Student: The target is an acyl-CoA thioesterase from Actinomycetota.

Target sequence: MLYEHRIRIRYGECDMQRVVFNAHYLAYCDDAVDCWMRQTLGGDLHEVGFDCMVKRAEITWMRGATFGNDMVVRLGVTKFGVTSFEVLAEGFINGDEKSFEANLLYVSTVPGEAKATPVPAFVREKLGAYSR

Starting binder: MSESVRKFLEEMSKEMVKFADRKMKRFGIEISTVSSVEIGSGKYTVEVTPSYDEDDGTFTVRMEIKN

Co-folded model of the target and the binder:
Amino acid sequence: MLYEHRIRIRYGECDMQRVVFNAHYLAYCDDAVDCWMRQTLGGDLHEVGFDCMVKRAEITWMRGATFGNDMVVRLGVTKFGVTSFEVLAEGFINGDEKSFEANLLYVSTVPGEAKATPVPAFVREKLGAYSR
Amino acid sequence: MSESVRKFLEEMSKEMVKFADRKMKRFGIEISTVSSVEIGSGKYTVEVTPSYDEDDGTFTVRMEIKN
């Protein structure tokens, strides 16, 4: 199943040519992933004994996506490694017009440290319920 | 590649560098920015690779944290 995150696009986040300022797509994706992890793991990452850092991010924009009032980000895990996991997020304007796609690679870390550690079993289980 | 495509890729590459910097700061890490031609001198660097697919009309920007 996929996790869905809904965003109301503010008037100032889209230019008068009805093109969403593309810089906002990265922020929308980051917010969606943050909400997904907090809701799925049951709280702030520090409190649940998990942490991760982004190792790689690749975002692809569809040229000329039209202005819309609503964005839905749909995301899920595409792969688990030993200390890493990959997420594919897709952004849709006005219900079904795809505007961006993001592939993110995260490294599981010791909380608050840039030190890789195996993905905890509860994280693999809970985040893995949202898979592509 | 047109001027508008080049300008877009440059702006999004800058945003990717800012994104990487924000994500690394909470670990107490300052990153060195590396464009397509420069390697940073710090312990961690960010590599950003923009591209445009004329057949699809899609823009892609990839970043990776190097250690």
């Amino acid at each position: 199943m996929l996790y869905e995150h809904r965003i109301r696009i503010r008037y100032g986040e889209c230019d008068m040519q009805r093109v969403v300022f593309n810089a906002h797509y990265l922020a929308y994706c980051d917010d969606a992933v943050d909400c997904w992890m907090r809701q799925t793991l049951g709280g702030d990452l520090h409190e649940v004994g998990f942490d991760c850092m982004v190792k790689r991010a690749e975002i692809t924009w569809m040229r000329g996506a039209t202005f819309g009032n609503d964005m839905v980000v749909r995301l899920g895990v595409t792969k688990f490694g030993v200390t890493s996991f990959e997420v594919l997020a897709e952004g849709f304007i006005n219900g079904d017009e795809k505007s961006f796609e993001a592939n993110l690679l995260y490294v599981s870390t010791v909380p608050g440290e840039a030190k890789a550690t195996p993905v905890p079993a509860f994280v693999r289980e809970k985040l893995g319920a949202y898979s592509r | 590649m047109s001027e508008s495509v080049r300008k877009f890729l440059e702006e999004m590459s800058k945003e990717m560098v800012k994104f990487a910097d924000r994500k690394m700061k909470r670990f107490g890490i300052e990153i060195s920015t590396v464009s397509s031609v420069e390697i940073g001198s710090g312990k961690y660097t960010v590599e950003v690779t923009p591209s445009y697919d004329e057949d699809d009309g899609t823009f892609t920007v990839r970043m990776e944290i190097k250690n």

Tutor: The structures and binding outcomes here are all computed predictions, not assay results.

Student: In the first trial, which way do the binder mutations K23Q and F59A push predicted binding?

Tutor: Upward. In the first helix, Lys23 forms a salt bridge with target Asp30; Gln23 instead hydrogen-bonds to the backbone of target Val54 and touches Met53. In the third strand, Ala59 gives up the ring's packing against target Trp61 and Arg63 but keeps the backbone bond to Trp61. Either change could be responsible, and both enter the running best.

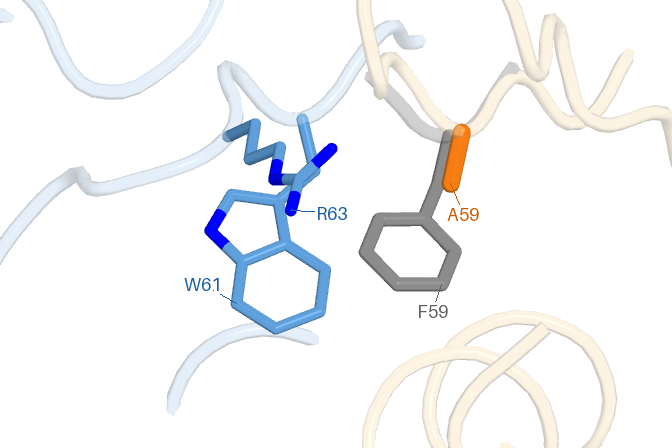
F59A beside target Trp61 and Arg63, with the old side chain gray, the new one orange and target residues blue. These views use one predicted model apiece and draw its polar contacts as dashes; the text counts only contacts that most of the models share.

Student: Is the M16V and T60I variant predicted to be better, worse or tied?

Tutor: Worse. Met16 reaches target Leu26, Ala57 and Ile59, whereas the shorter valine reaches only Leu26. Ile60 lacks the hydroxyl to hydrogen-bond with the target's own Thr60. Either loss could matter, and neither mutation stays.

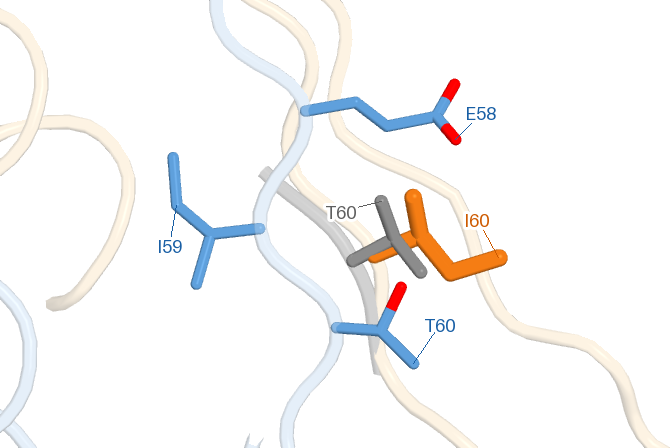
T60I with target Glu58, Ile59 and Thr60.

Student: Would E11D and T58R disrupt binding?

Tutor: No, predicted binding looks undisturbed. Binder residue 11 only grazes target Ala23 with either acid, and Arg58 rests on target Thr60 as threonine does. The running best stands.

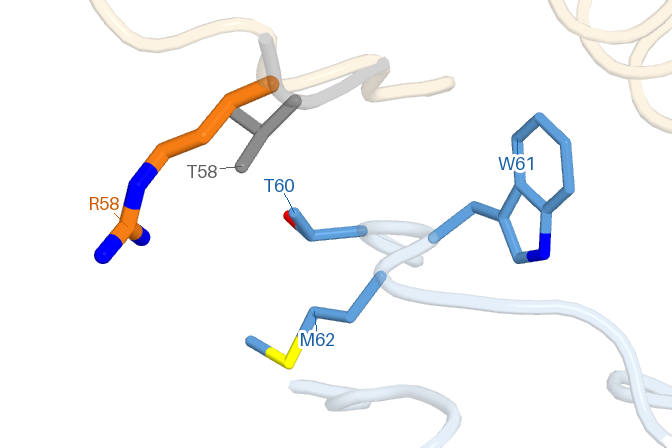
T58R with target Thr60, Trp61 and Met62.

Student: Where does M63Q send predicted binding?

Tutor: Sharply downward, so it is dropped. The backbone bond to target Ala57 survives, though binder Met12 loses target Ile59 and binder Tyr44 loses its bond to Ala114. In the starting design, Met63 lies against target Val54 and Ala57, so a polar amide may be unwelcome in these greasy surroundings.

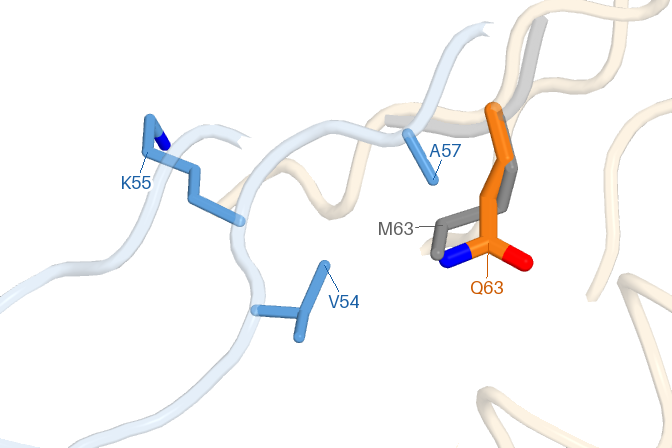
M63Q with target Val54, Lys55 and Ala57.

Student: How would you tag the prediction for I29L with I65M: better, worse or tie?

Tutor: Tie. Either loop residue at 29 just brushes target Ala114. Met65 preserves isoleucine's packing on target Met53 and Lys55 and its backbone bonds to Lys55. These hydrophobic swaps seem tolerated, but are not carried forward.

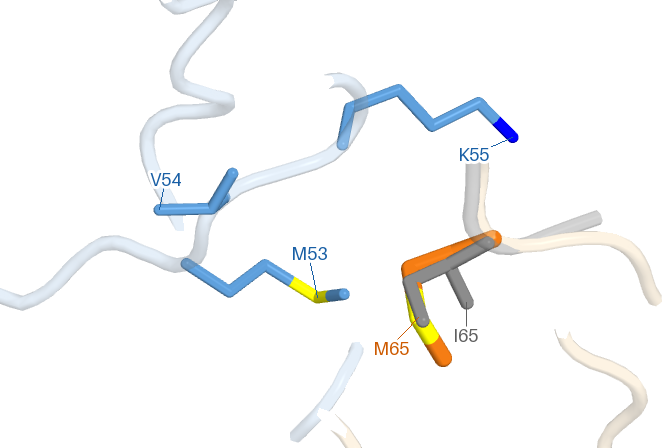
I65M with target Met53, Val54 and Lys55.

Student: Do Q23Y and A59H disrupt predicted binding?

Tutor: Yes, severely, and both are discarded. The variant has no reliable pose, so its contacts cannot be read. Tyrosine might disturb the place where Gln23 bonds to target Val54, or histidine might fit poorly beside target Trp61.

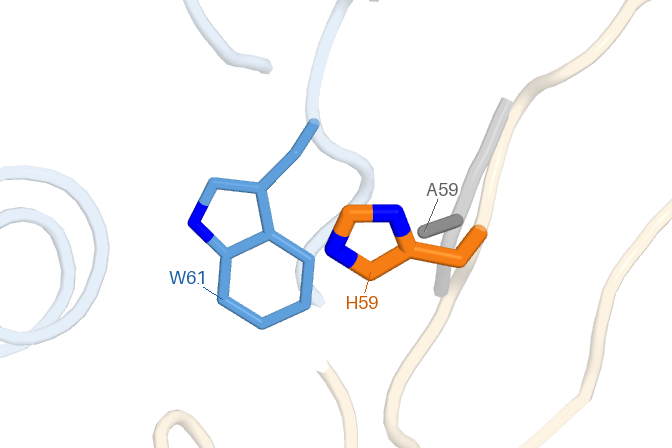
A59H beside target Trp61.

Student: In which direction do K7R and R22K move the prediction?

Tutor: Nowhere; it stays about level. Both helix mutations keep a positive charge. Arg7 touches target Val19 as lysine does, and residue 22 has no lasting target contact either way. The running best is unchanged.

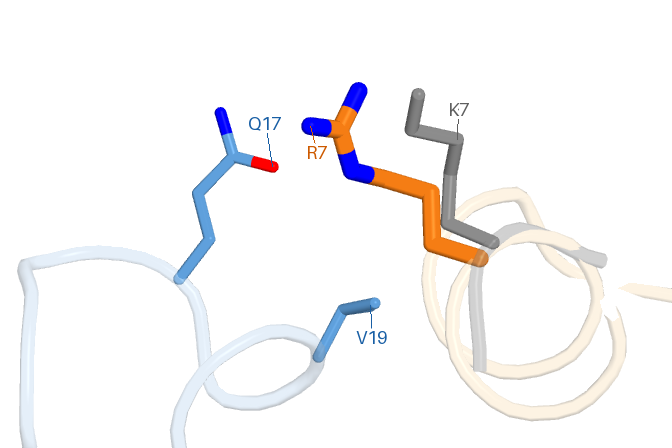
K7R with target Gln17 and Val19.

Student: Better, worse or tie for M12Q?

Tutor: Better, by prediction. Met12 lies against target Ala23 and Ile59. Gln12 hydrogen-bonds to the Ala23 backbone and packs against target Tyr25 and Trp61, while binder Glu15 gains a bond to target His24. Glutamine probably suits this spot because it offers similar reach with a polar tip for the backbone. It joins the running best.

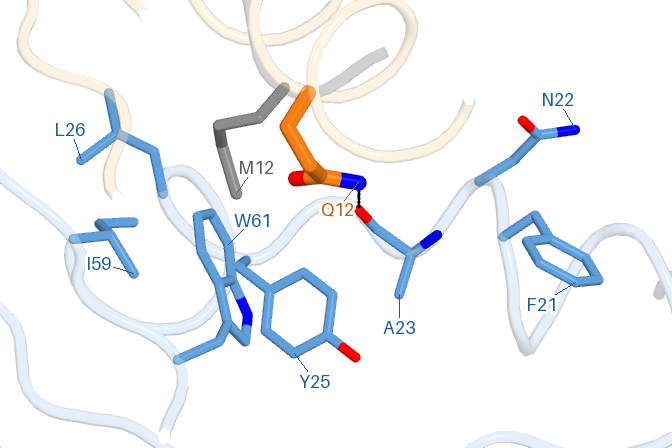
M12Q among target Phe21, Asn22, Ala23, Tyr25, Leu26, Ile59 and Trp61.

Student: Would A59V and E64D upset binding?

Tutor: Yes, predicted binding falls steeply. Val59 adds packing on target Trp61, and Asp64 still touches target Arg56, but binder Gln12 and Glu15 lose their hydrogen bonds to target Ala23 and His24. The branched valine may nudge the helix out of place, though the shortened acid could contribute. Neither stays.

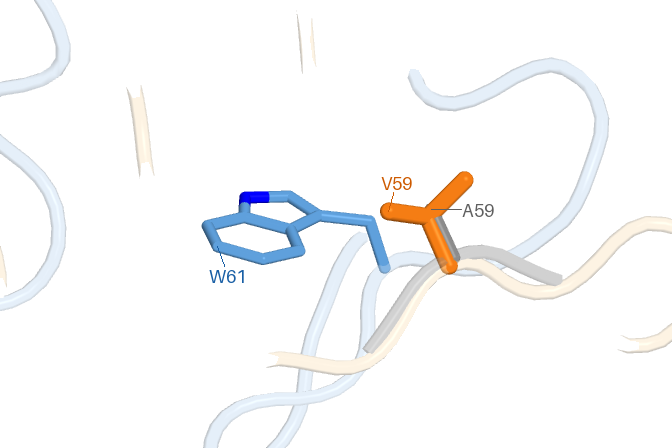
A59V beside target Trp61.

Student: Which way do D56W and E64Q take predicted binding?

Tutor: Downward. Tryptophan loses the backbone hydrogen bond that loop residue Asp56 makes with target Arg63. Gln64 only skims target Lys55 and Arg56, where glutamate packs against Arg56. Removing acids near these basic residues may be costly, but the effects cannot be separated. The running best holds.

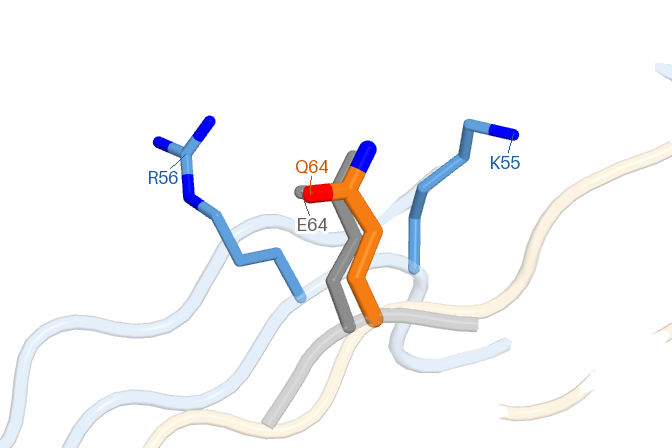
E64Q with target Lys55 and Arg56.

Student: What tag does V37N with V61A earn: better, worse or tie?

Tutor: Better, as modelled, and both enter the running best. Loop residue 37 makes no stable target contact before or after. Ala61 keeps valine's backbone bond to target Ile59 and its packing on target Trp61, while binder Ile65 regains target Met53. A smaller side chain may let the surfaces settle together, but its effect is not isolated.

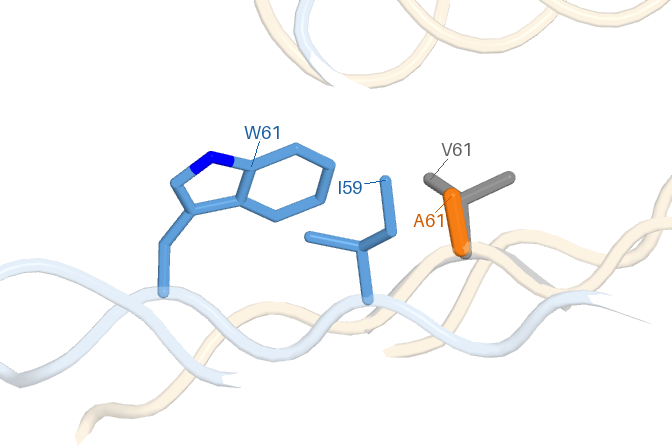
V61A with target Ile59 and Trp61.

Student: Would A61F disrupt binding?

Tutor: Yes, it is predicted to weaken binding, so alanine stays. Phe61 keeps the backbone bond to target Ile59, but both it and binder Gln12 lose contact with target Trp61. The ring is probably too bulky here, consistent with alanine having fared well in place of valine.

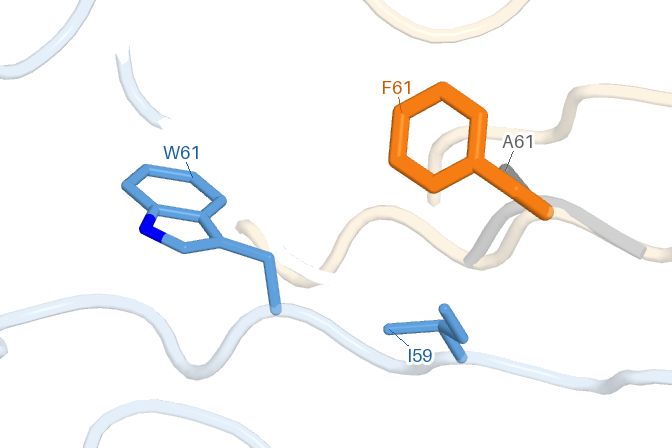
A61F with target Ile59 and Trp61.

Student: Where do S4Y and A59D push the prediction?

Tutor: Far downward, and neither is kept. Tyr4 reaches target Val19 and Phe21, where serine has no regular contact, and Asp59 adds a salt bridge to target Arg63. However, binder Asp55 and Asp56 lose their backbone bonds to Arg63. The new contacts may come at the price of a rearranged loop, or of a charge partly buried beside target Trp61.

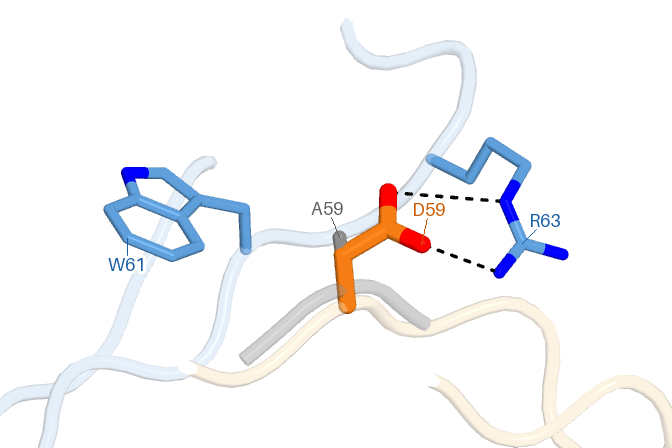
A59D with target Trp61 and Arg63.

Student: Better, worse or tie for F8H with R62N?

Tutor: Worse, in the prediction. Phe8 nestles against target Val20, Phe21, Tyr25 and Trp61; histidine keeps only the Trp61 packing and bonds to the Phe21 backbone. Asn62 loses arginine's salt bridge to target Glu58, although it also removes a like charge near target Arg56. Either mutation could be the cause, and both are dropped.

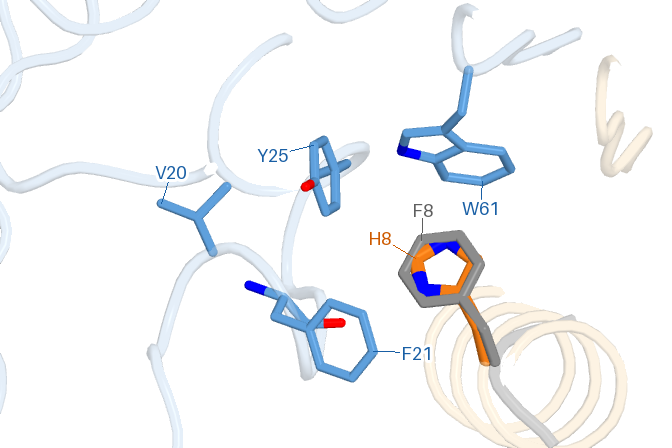
F8H with target Val20, Phe21, Tyr25 and Trp61.

Student: Do F8Q and D56F disrupt binding?

Tutor: No, predicted binding is about the same, and the running best stands. Gln8 trades the broad aromatic packing for a hydrogen bond and contact with target Trp61. Phe56 loses the bond to target Arg63, but binder Gly57 gains one. So neither Phe8 nor Asp56 seems indispensable, which points tentatively to R62N and E64Q in the earlier paired losses.

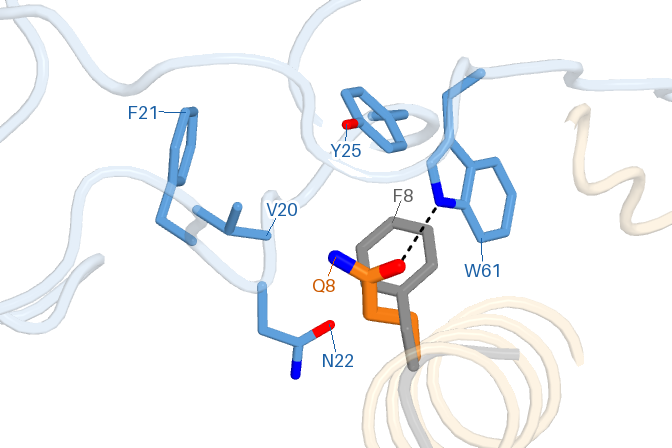
F8Q with target Val20, Phe21, Asn22, Tyr25 and Trp61.

Student: In which direction do T58V and M63D move predicted binding?

Tutor: Steeply downward, with no trustworthy pose, and neither is kept. Thr58 rests on target Thr60 and Met62, and Met63 pairs with the backbone of target Ala57. Since position 58 tolerated arginine earlier and glutamine alone at 63 was very damaging, the likelier cause is a charge in methionine's hydrophobic setting.

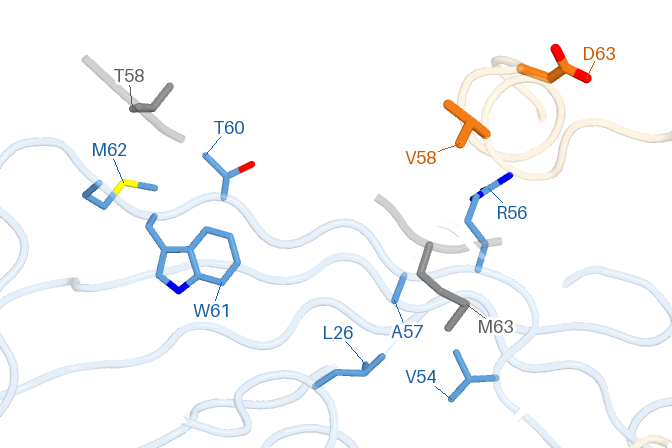
T58V and M63D, laid onto the earlier design's pose, with target Leu26, Val54, Arg56, Ala57, Thr60, Trp61 and Met62.

Student: Which design is best overall?

Tutor: The one carrying M12Q, K23Q, V37N, F59A and V61A. It is predicted to bind far better than the start, with a confidently modelled interface.

Its sequence: MSESVRKFLEEQSKEMVKFADRQMKRFGIEISTVSSNEIGSGKYTVEVTPSYDEDDGTATARMEIKN

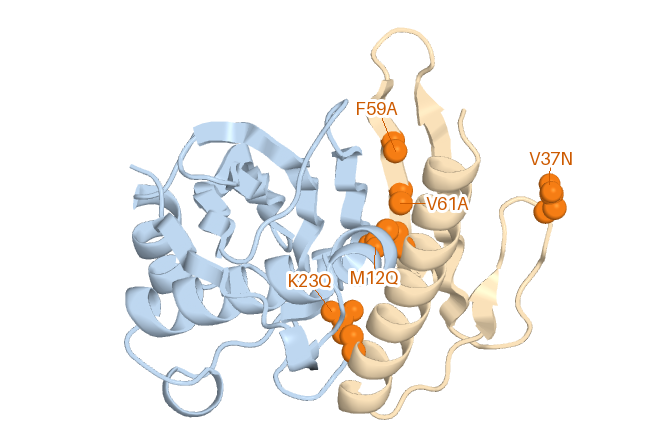
The whole final complex, with the target pale blue, the binder pale orange and side chains that differ from the start as orange spheres.

Student: What does this target want from a binder?

Tutor: The predictions favor a strand whose backbone at 59, 61, 63 and 65 pairs with target Trp61, Ile59, Ala57 and Lys55. They favor alanine at 59 and 61, methionine at 63 and a hydrophobic residue at 65. Thr60, Arg62 and Glu64 look worth keeping opposite target Thr60, Glu58 and Arg56, though each was changed only in a pair.

On the helix, they favor glutamines at 12 and 23 that bond to the backbone of target Ala23 and Val54, with the evidence clearest for 12. The best design also keeps hydrophobic Met16 and Phe19 against target Leu26, Phe27 against target Met53, and Arg26 paired with target Asp51, although 19, 26 and 27 go untested.

The predictions argue against polar or charged residues at 63 and a bulky ring at 61. They also discourage histidine, valine or aspartate at 59, each of which appeared, with a second mutation, in a much poorer design.